# Fitting a nanobody to the strands and loops of a cupin domain

The site on this target, a cupin domain-containing protein from Micrococcales, posed a problem of mixed chemistry. Acidic side chains lay among hydrophobic ones, so a binder had to cover greasy patches without stripping carboxylates of water and leaving them unpartnered.

Target sequence: MLQATTIILEHTSIPPEQVVEGSPTTGLAVLVEGTPEIGVWEHTPGVSTDIEVDELHVVLAGDATLEIEGHETLYLVPGAIVRLTTGMRTTWTVRETLRKLYVA

Starting nanobody: QVQLVESGGGVVQPGRSLRLSCAASGFLSVKTVLGWYRQAPGKQRELVASIRRTVDYTNYADSVKGRFTISRDNSKNTMYLQMNSLKPEDTAVYYCATWLSGHSPYSEYSHWGQGTQVTVSS

Structure prediction before any mutation:
Amino acid sequence: MLQATTIILEHTSIPPEQVVEGSPTTGLAVLVEGTPEIGVWEHTPGVSTDIEVDELHVVLAGDATLEIEGHETLYLVPGAIVRLTTGMRTTWTVRETLRKLYVA
Amino acid sequence: QVQLVESGGGVVQPGRSLRLSCAASGFLSVKTVLGWYRQAPGKQRELVASIRRTVDYTNYADSVKGRFTISRDNSKNTMYLQMNSLKPEDTAVYYCATWLSGHSPYSEYSHWGQGTQVTVSS
Repeated sequence: MLQATTIILEHTSIPPEQVVEGSPTTGLAVLVEGTPEIGVWEHTPGVSTDIEVDELHVVLAGDATLEIEGHETLYLVPGAIVRLTTGMRTTWTVRETLRKLYVA
Repeated sequence: QVQLVESGGGVVQPGRSLRLSCAASGFLSVKTVLGWYRQAPGKQRELVASIRRTVDYTNYADSVKGRFTISRDNSKNTMYLQMNSLKPEDTAVYYCATWLSGHSPYSEYSHWGQGTQVTVSS
């Protein structure tokens, strides 16, 4: 049995070219290898950008705004479920450390 | 465990081309970044080019833009570096590497090949 909400994630800094504001860090652990891949991802307060892969995720903790180029802005709180597709250009504005479980 | 094997290095004259290959085995996350680093004698390793495993997103060092092209073939778990218009300044050991997106390539989640020598001289 795995506990996605409490597993300790090792964090590292985000590449500077992806940072818009602050000094956020991310953590990621792959919990189940294969198809589907299942993991936990976490982002501390700050603003960063990314290009996404196919995944479904549920927000486990935190408070953030997710902007997706060409799509409506999303407000992320625990319980939010989002489907991302490969190539989406995103901006993550994180106010309280955001943790998600993803299935990809 | 991930293992990386480089090939394609050699000695060439300035202005010529080489193609490097890096074959990966083992599990690679959908969030993996694949890349080439190089290290010239007496210098630090520097990023040459990177490509995301599952999305078309590439980065290049300014010194190689327009001359080098990174690509991948996910069906073979292999990435390539096409090096055109080679200069003596490109002489280095070239390392293939994998790391998780958003993580340092020097973290515990990173994997490195043994390196392949590229020498550009007359």

All structures and outcomes were computational estimates, not measurements. Numbering is sequential along each chain and follows no antibody scheme. Each design was built from and compared with the reference, meaning the best design so far.

## Y to K at position 57, Y to I at position 109

The binder's Y57, in CDR2, rested against target I51, while Y109, in CDR3, grazed target E10 and L28. Substituting lysine and isoleucine greatly weakened predicted binding. No reliable pose emerged. Lost aromatic surface may have mattered, but neither substitution was tested alone.

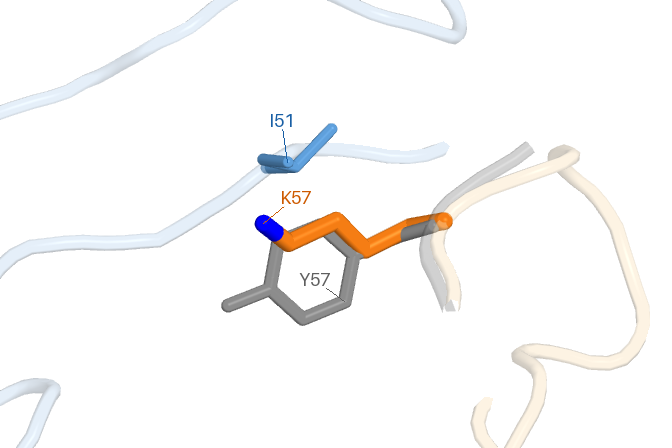
Y to K at position 57, overlaid on the earlier pose beside target I51, with the old side chain gray, the new one orange and target residues blue. Each close-up shows one of several predicted models, with close polar atoms joined by dashes; only those that persist from model to model count as bonds in the text.

## Y to V at position 57, G to P at position 102

Valine replaced the tyrosine on target I51, and proline replaced the CDR3 glycine whose backbone hydrogen-bonded to target T26. Carrying both, the nanobody was predicted to be a far weaker binder than the reference. It could not be placed with confidence. Proline restricts the backbone and lacks an amide hydrogen, which may have disturbed the loop, although removing Y57 could also have been responsible.

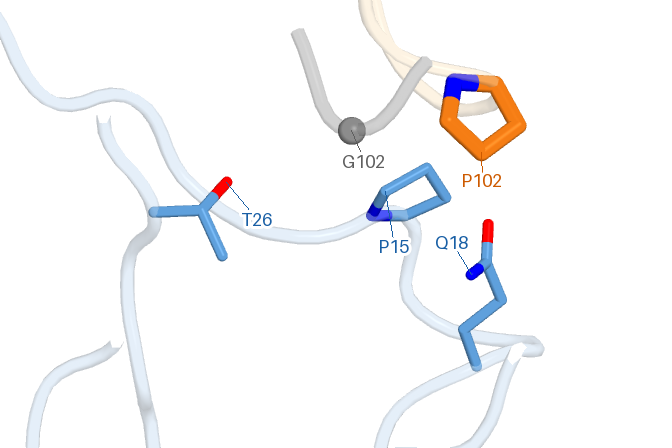
G to P at position 102, overlaid on the earlier pose near target P15, Q18 and T26.

## S to Q at position 29, S to T at position 101

The binder's S29, in CDR1, hydrogen-bonded to target E37, and S101, in CDR3, only brushed target D50. With glutamine and threonine in place, the binder fell far short of the reference in predicted binding. Its pose was uncertain, perhaps because one of these positions had little room for a larger side chain.

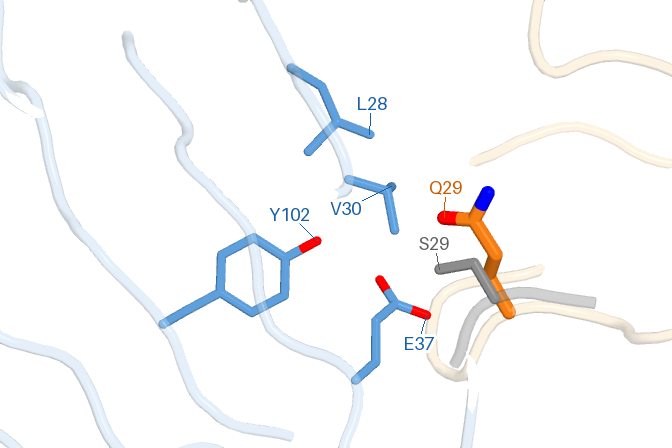
S to Q at position 29, with target L28, V30, E37 and Y102.

## F to Y at position 27, L to K at position 100

The binder's F27, in CDR1, lay against target V30, E33 and E37, and L100, in CDR3, against target L28. Tyrosine and lysine together amounted to a neutral change in predicted binding, and neither was kept.

Y27 left target V30 but hydrogen-bonded to E37 and the G34 backbone, while the lysine scarcely reached target L28. Elsewhere, binder S104 gained a backbone bond with target S13, and binder S107 met target T12. Gains and losses may have cancelled.

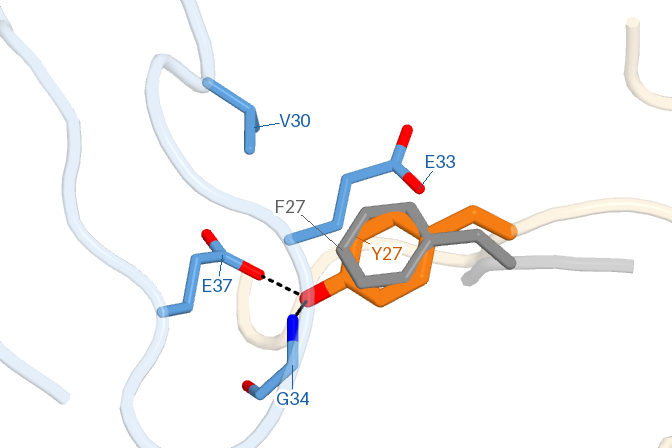
F to Y at position 27, with target V30, E33, G34 and E37.

## V to H at position 55, H to Q at position 103

The binder's V55, in CDR2, touched target I51 and T86, and H103, in CDR3, touched target T12 and G27. The binder with histidine and glutamine was a comparable predicted hit to the reference, which stayed unchanged.

H55 kept the valine's partners, while Q103 stayed on target T12 and traded G27 for a hydrogen bond to the T26 backbone. Binder S101 bonded to target D50 and S107 reached target T12, but binder V30 lost its packing against target E37. Both positions seemed to tolerate these polar replacements.

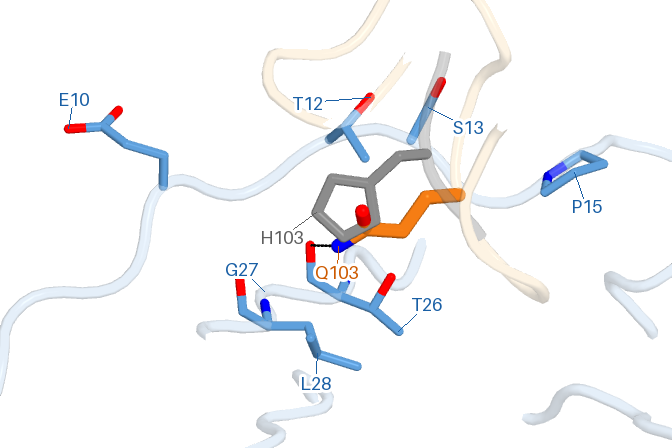
H to Q at position 103, with target residues including T12, T26 and G27.

## S to F at position 29, S to N at position 110

Phenylalanine replaced the serine bonded to target E37, and asparagine replaced a CDR3 serine with no lasting target contact. The pair left the binder's modelled hold far looser. No dependable pose was found. Both designs that enlarged S29 thus fared badly, suggesting a need for a small residue there, though each carried another substitution.

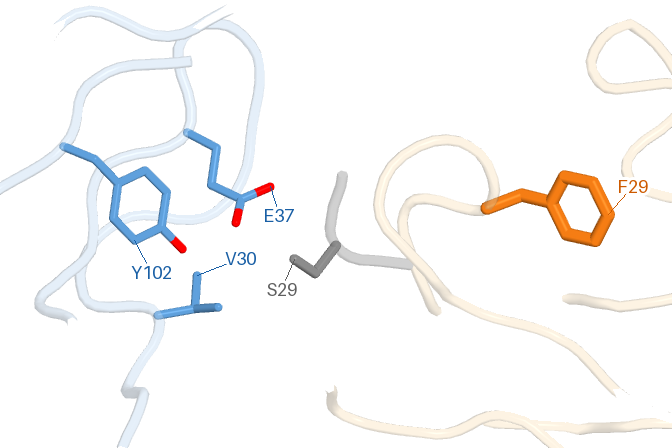
S to F at position 29, overlaid on the earlier pose near target V30, E37 and Y102.

## F to H at position 27, E to N at position 108

The binder's F27 covered target V30, E33 and E37, while E108, in CDR3, sat near the like charge of target E10. Substituting histidine and asparagine weakened predicted binding.

N108 now hydrogen-bonded to target E10. H27 bonded to target E37 but packed only against E33. Reduced packing at position 27 may have outweighed the relief of charge repulsion, since tyrosine, in the earlier neutral design, had still packed against E37.

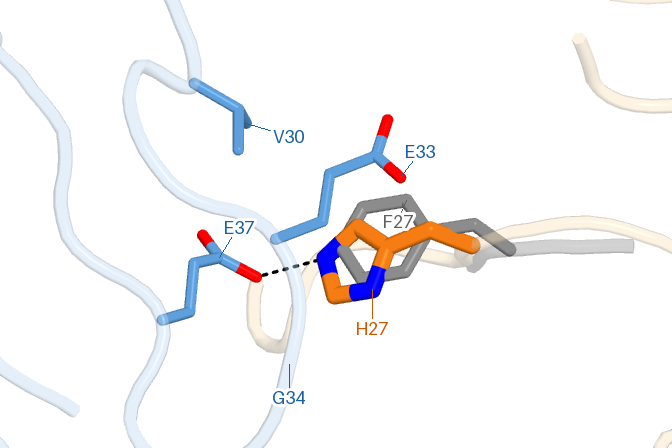
F to H at position 27, with target V30, E33, G34 and E37.

## K to Y at position 31, G to N at position 102

The binder's K31, in CDR1, touched target L28 and Y102 and formed a salt bridge with E55, but lay near the target's positive K100. Binder G102 bonded through its backbone to target T26. Carrying tyrosine and asparagine, the nanobody was predicted to bind more strongly, and it became the reference.

Y31 kept the lysine's packing, added target V53 and hydrogen-bonded to E55. N102 retained the backbone bond, met target I14 and D50, and bonded to Q18. Binder S101, S104 and S107 also engaged target D50, S13 and T12, respectively. Tyrosine plausibly satisfied E55 without repelling K100, while asparagine filled unused space, but their contributions could not be separated.

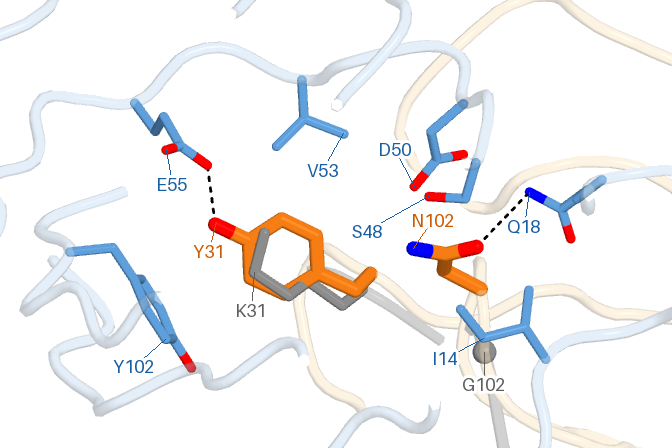
K to Y at position 31 and G to N at position 102, with target I14, Q18, S48, D50, V53, E55 and Y102.

## Y to Q at position 57, H to F at position 103

In the new reference, binder Y57 leaned on target I51, and H103 on target T12, T26 and G27. With glutamine and phenylalanine in place, the binder outperformed the reference in the predictions, and both were carried forward.

Q57 still touched target I51, so that contact did not require a ring. F103 kept the histidine's partners and added target L28 and W41, hydrophobic neighbours that probably suited its nonpolar ring, although no design isolated this effect. Binder V30 gained target A104, while binder V55 lost target T86 and N102 lost a hydrogen bond to target Q18.

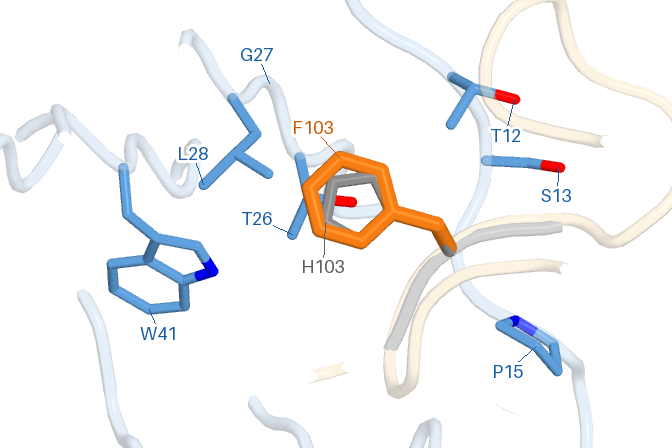
H to F at position 103, with target residues including T12, T26, G27, L28 and W41.

## R to L at position 52, T to I at position 54

In CDR2, R52 formed a salt bridge with target D50 and bonded to the I51 backbone, while T54 skimmed target V53 and T86. Leucine and isoleucine together were a downgrade to predicted binding.

L52 settled against target I51, and I54 against target V53. Binder Q57 and N102 gained contacts with target R89 and D50, respectively, while binder V30 lost target A104. The added packing apparently could not replace the arginine's polar interactions.

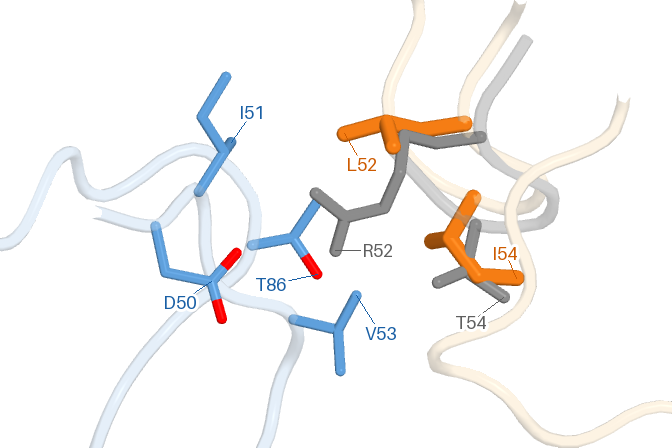
R to L at position 52 and T to I at position 54, with target D50, I51, V53 and T86.

## F to D at position 27, T to N at position 54

Aspartate replaced the ring covering target V30, E33 and E37, and asparagine replaced the threonine near target V53 and T86. These substitutions left the computed hold much looser than that of the reference. No trustworthy pose remained. Placing a carboxylate beside the target's glutamates was a likely cause, though the asparagine may have contributed.

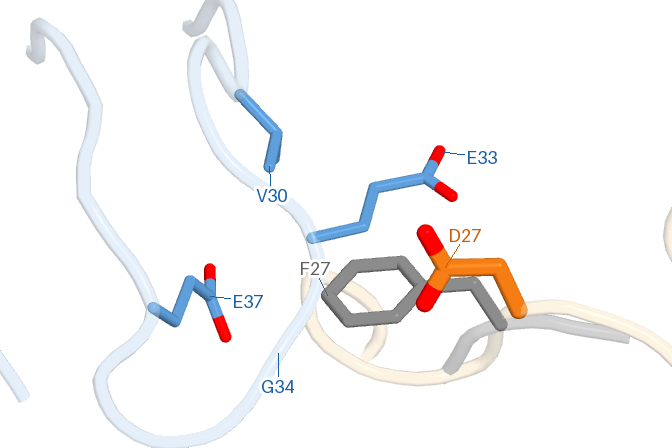
F to D at position 27, overlaid on the earlier pose near target V30, E33, G34 and E37.

## S to D at position 104

The binder's S104, in CDR3, touched target T12 and shared a backbone-to-backbone hydrogen bond with S13. Aspartate alone sharply weakened predicted binding. D104 made no persistent contact with the target. Its charge or extra bulk may have prevented the close approach that backbone pairing requires.

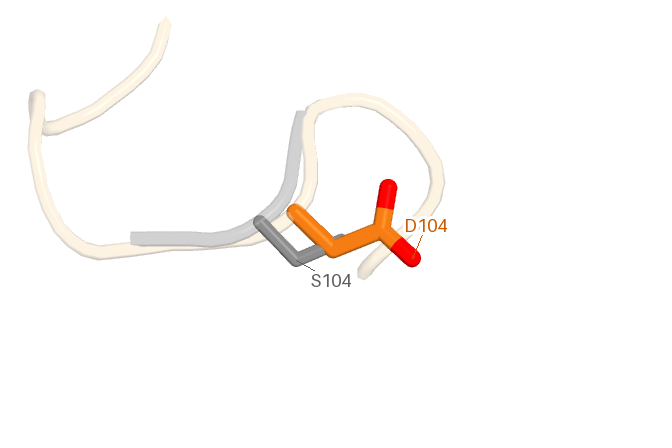
S to D at position 104, with the old binder overlaid on the new pose.

## Y to I at position 31

The binder's Y31 lay against target V53 and Y102 and hydrogen-bonded to E55. Carrying isoleucine, the nanobody was expected to be a far weaker binder. It had no well-defined pose. Lysine and tyrosine could both reach target E55 with a polar tip, which the shorter, nonpolar isoleucine lacked, and this may explain the loss.

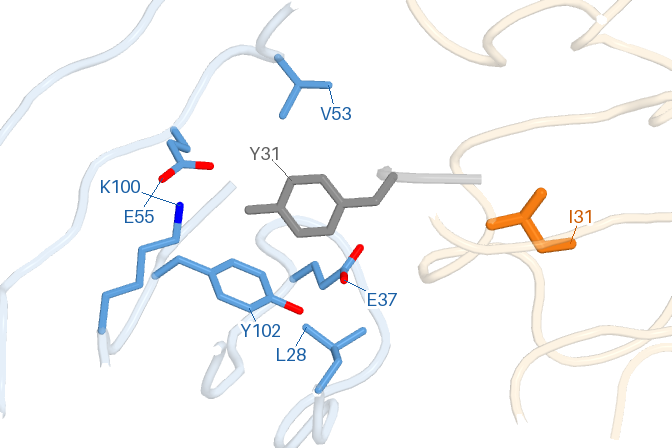
Y to I at position 31, overlaid on the earlier pose near target residues including V53, E55 and Y102.

## S to I at position 107

The binder's S107, in CDR3, rested on target T12. The binder with isoleucine there was a much weaker predicted hit than the reference.

The pose shifted, and I107 found no stable partner. Binder V30 lost target V53, S101 lost its bond to target D50, and N102 lost its backbone bond to target Q18. The branched side chain probably did not fit, with effects that spread across the interface.

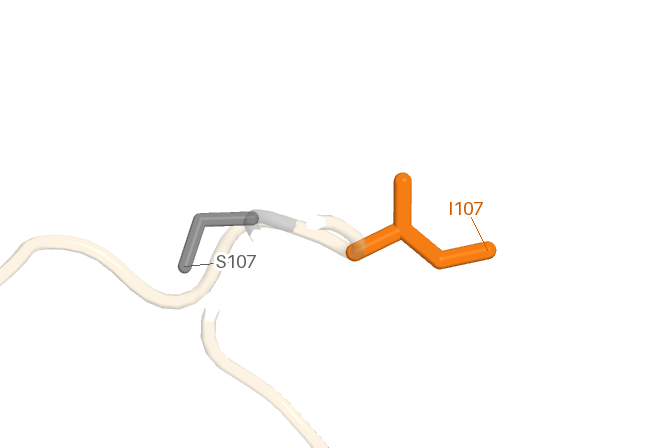
S to I at position 107, with the old binder overlaid on the new pose.

## F to N at position 103, S to L at position 107

The binder's F103 spanned target T12, T26, G27, L28 and W41, and S107 also touched T12. With asparagine and leucine in place, the binder fell well below the reference in modelled binding. Its placement was unresolved. Losing the ring probably cost packing, but bulk at position 107 had already been enough to cause a large drop.

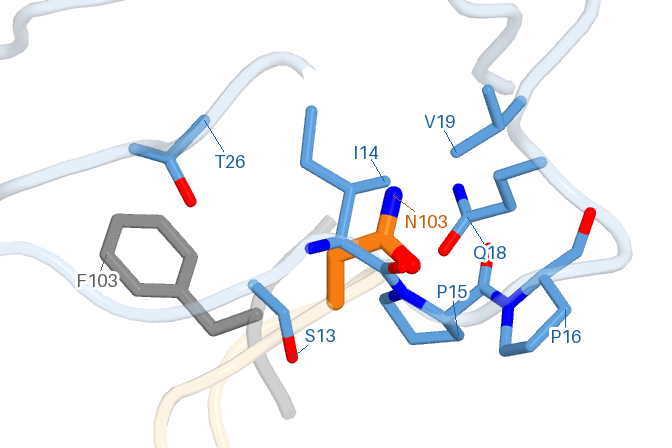
F to N at position 103, overlaid on the earlier pose near target residues including S13, P15 and T26.

## T to L at position 54

The binder's T54 made only glancing contact with target V53 and T86. Leucine was an upgrade to predicted binding and was kept.

L54 touched those residues just as lightly, so its own contacts did not explain the gain. In CDR3, S101 gained a hydrogen bond to target Q18, and N102 bonded to target Q18 and S48, suggesting an indirect effect. The earlier substitutions at position 54 had accompanied the loss of R52 or F27, which obscured their own effects.

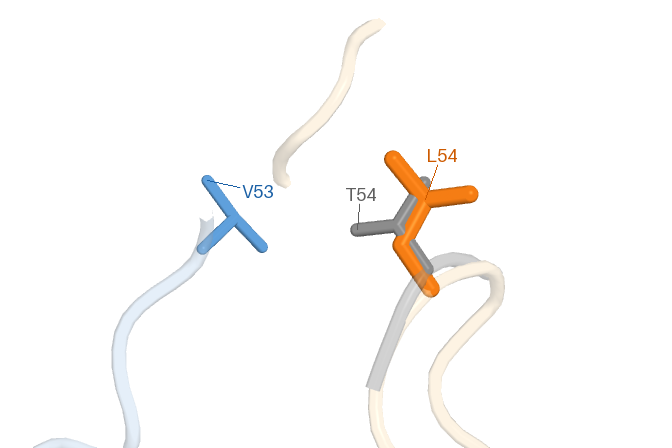
T to L at position 54, with target V53.

## The resulting design and the target's preferences

This last design was the best overall, with a confidently modelled interface and far better predicted binding than the start. It carried K to Y at position 31, T to L at position 54, Y to Q at position 57, G to N at position 102 and H to F at position 103.

Final nanobody: QVQLVESGGGVVQPGRSLRLSCAASGFLSVYTVLGWYRQAPGKQRELVASIRRLVDQTNYADSVKGRFTISRDNSKNTMYLQMNSLKPEDTAVYYCATWLSNFSPYSEYSHWGQGTQVTVSS

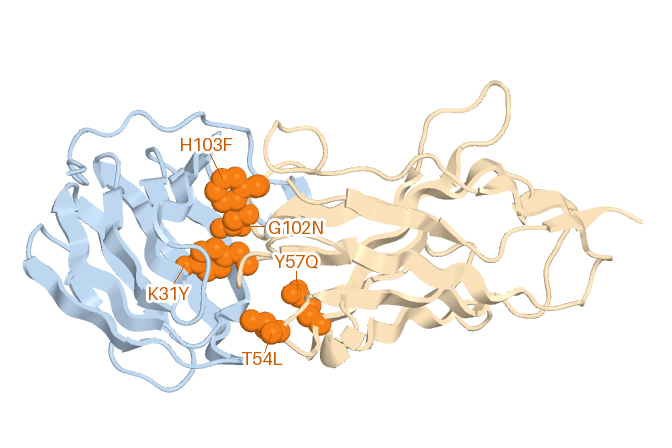
The final complex, with the target pale blue, the binder pale orange and side chains that differ from the start as orange spheres.

In CDR1, the predictions favored a large aromatic ring at position 27, a small hydrogen-bonding residue at 29 facing target E37, and tyrosine at 31 to combine packing with a bond to target E55. In CDR2, they favored arginine at 52 against target D50 and leucine at 54, while 55 and 57 covered target I51 and allowed some variation.

In CDR3, they favored serine at 101 and asparagine at 102 for hydrogen bonds around target Q18, phenylalanine at 103 against target L28 and W41, and serines at 104 and 107 beside target T12. Binder Y109 completed the interface against target E10 and L28.

The clearest things to avoid, each tested alone, were isoleucine at 31 or 107 and aspartate at 104. Paired substitutions argued less directly against an acid at 27, bulk at 29, proline at 102 and removal of the arginine at 52.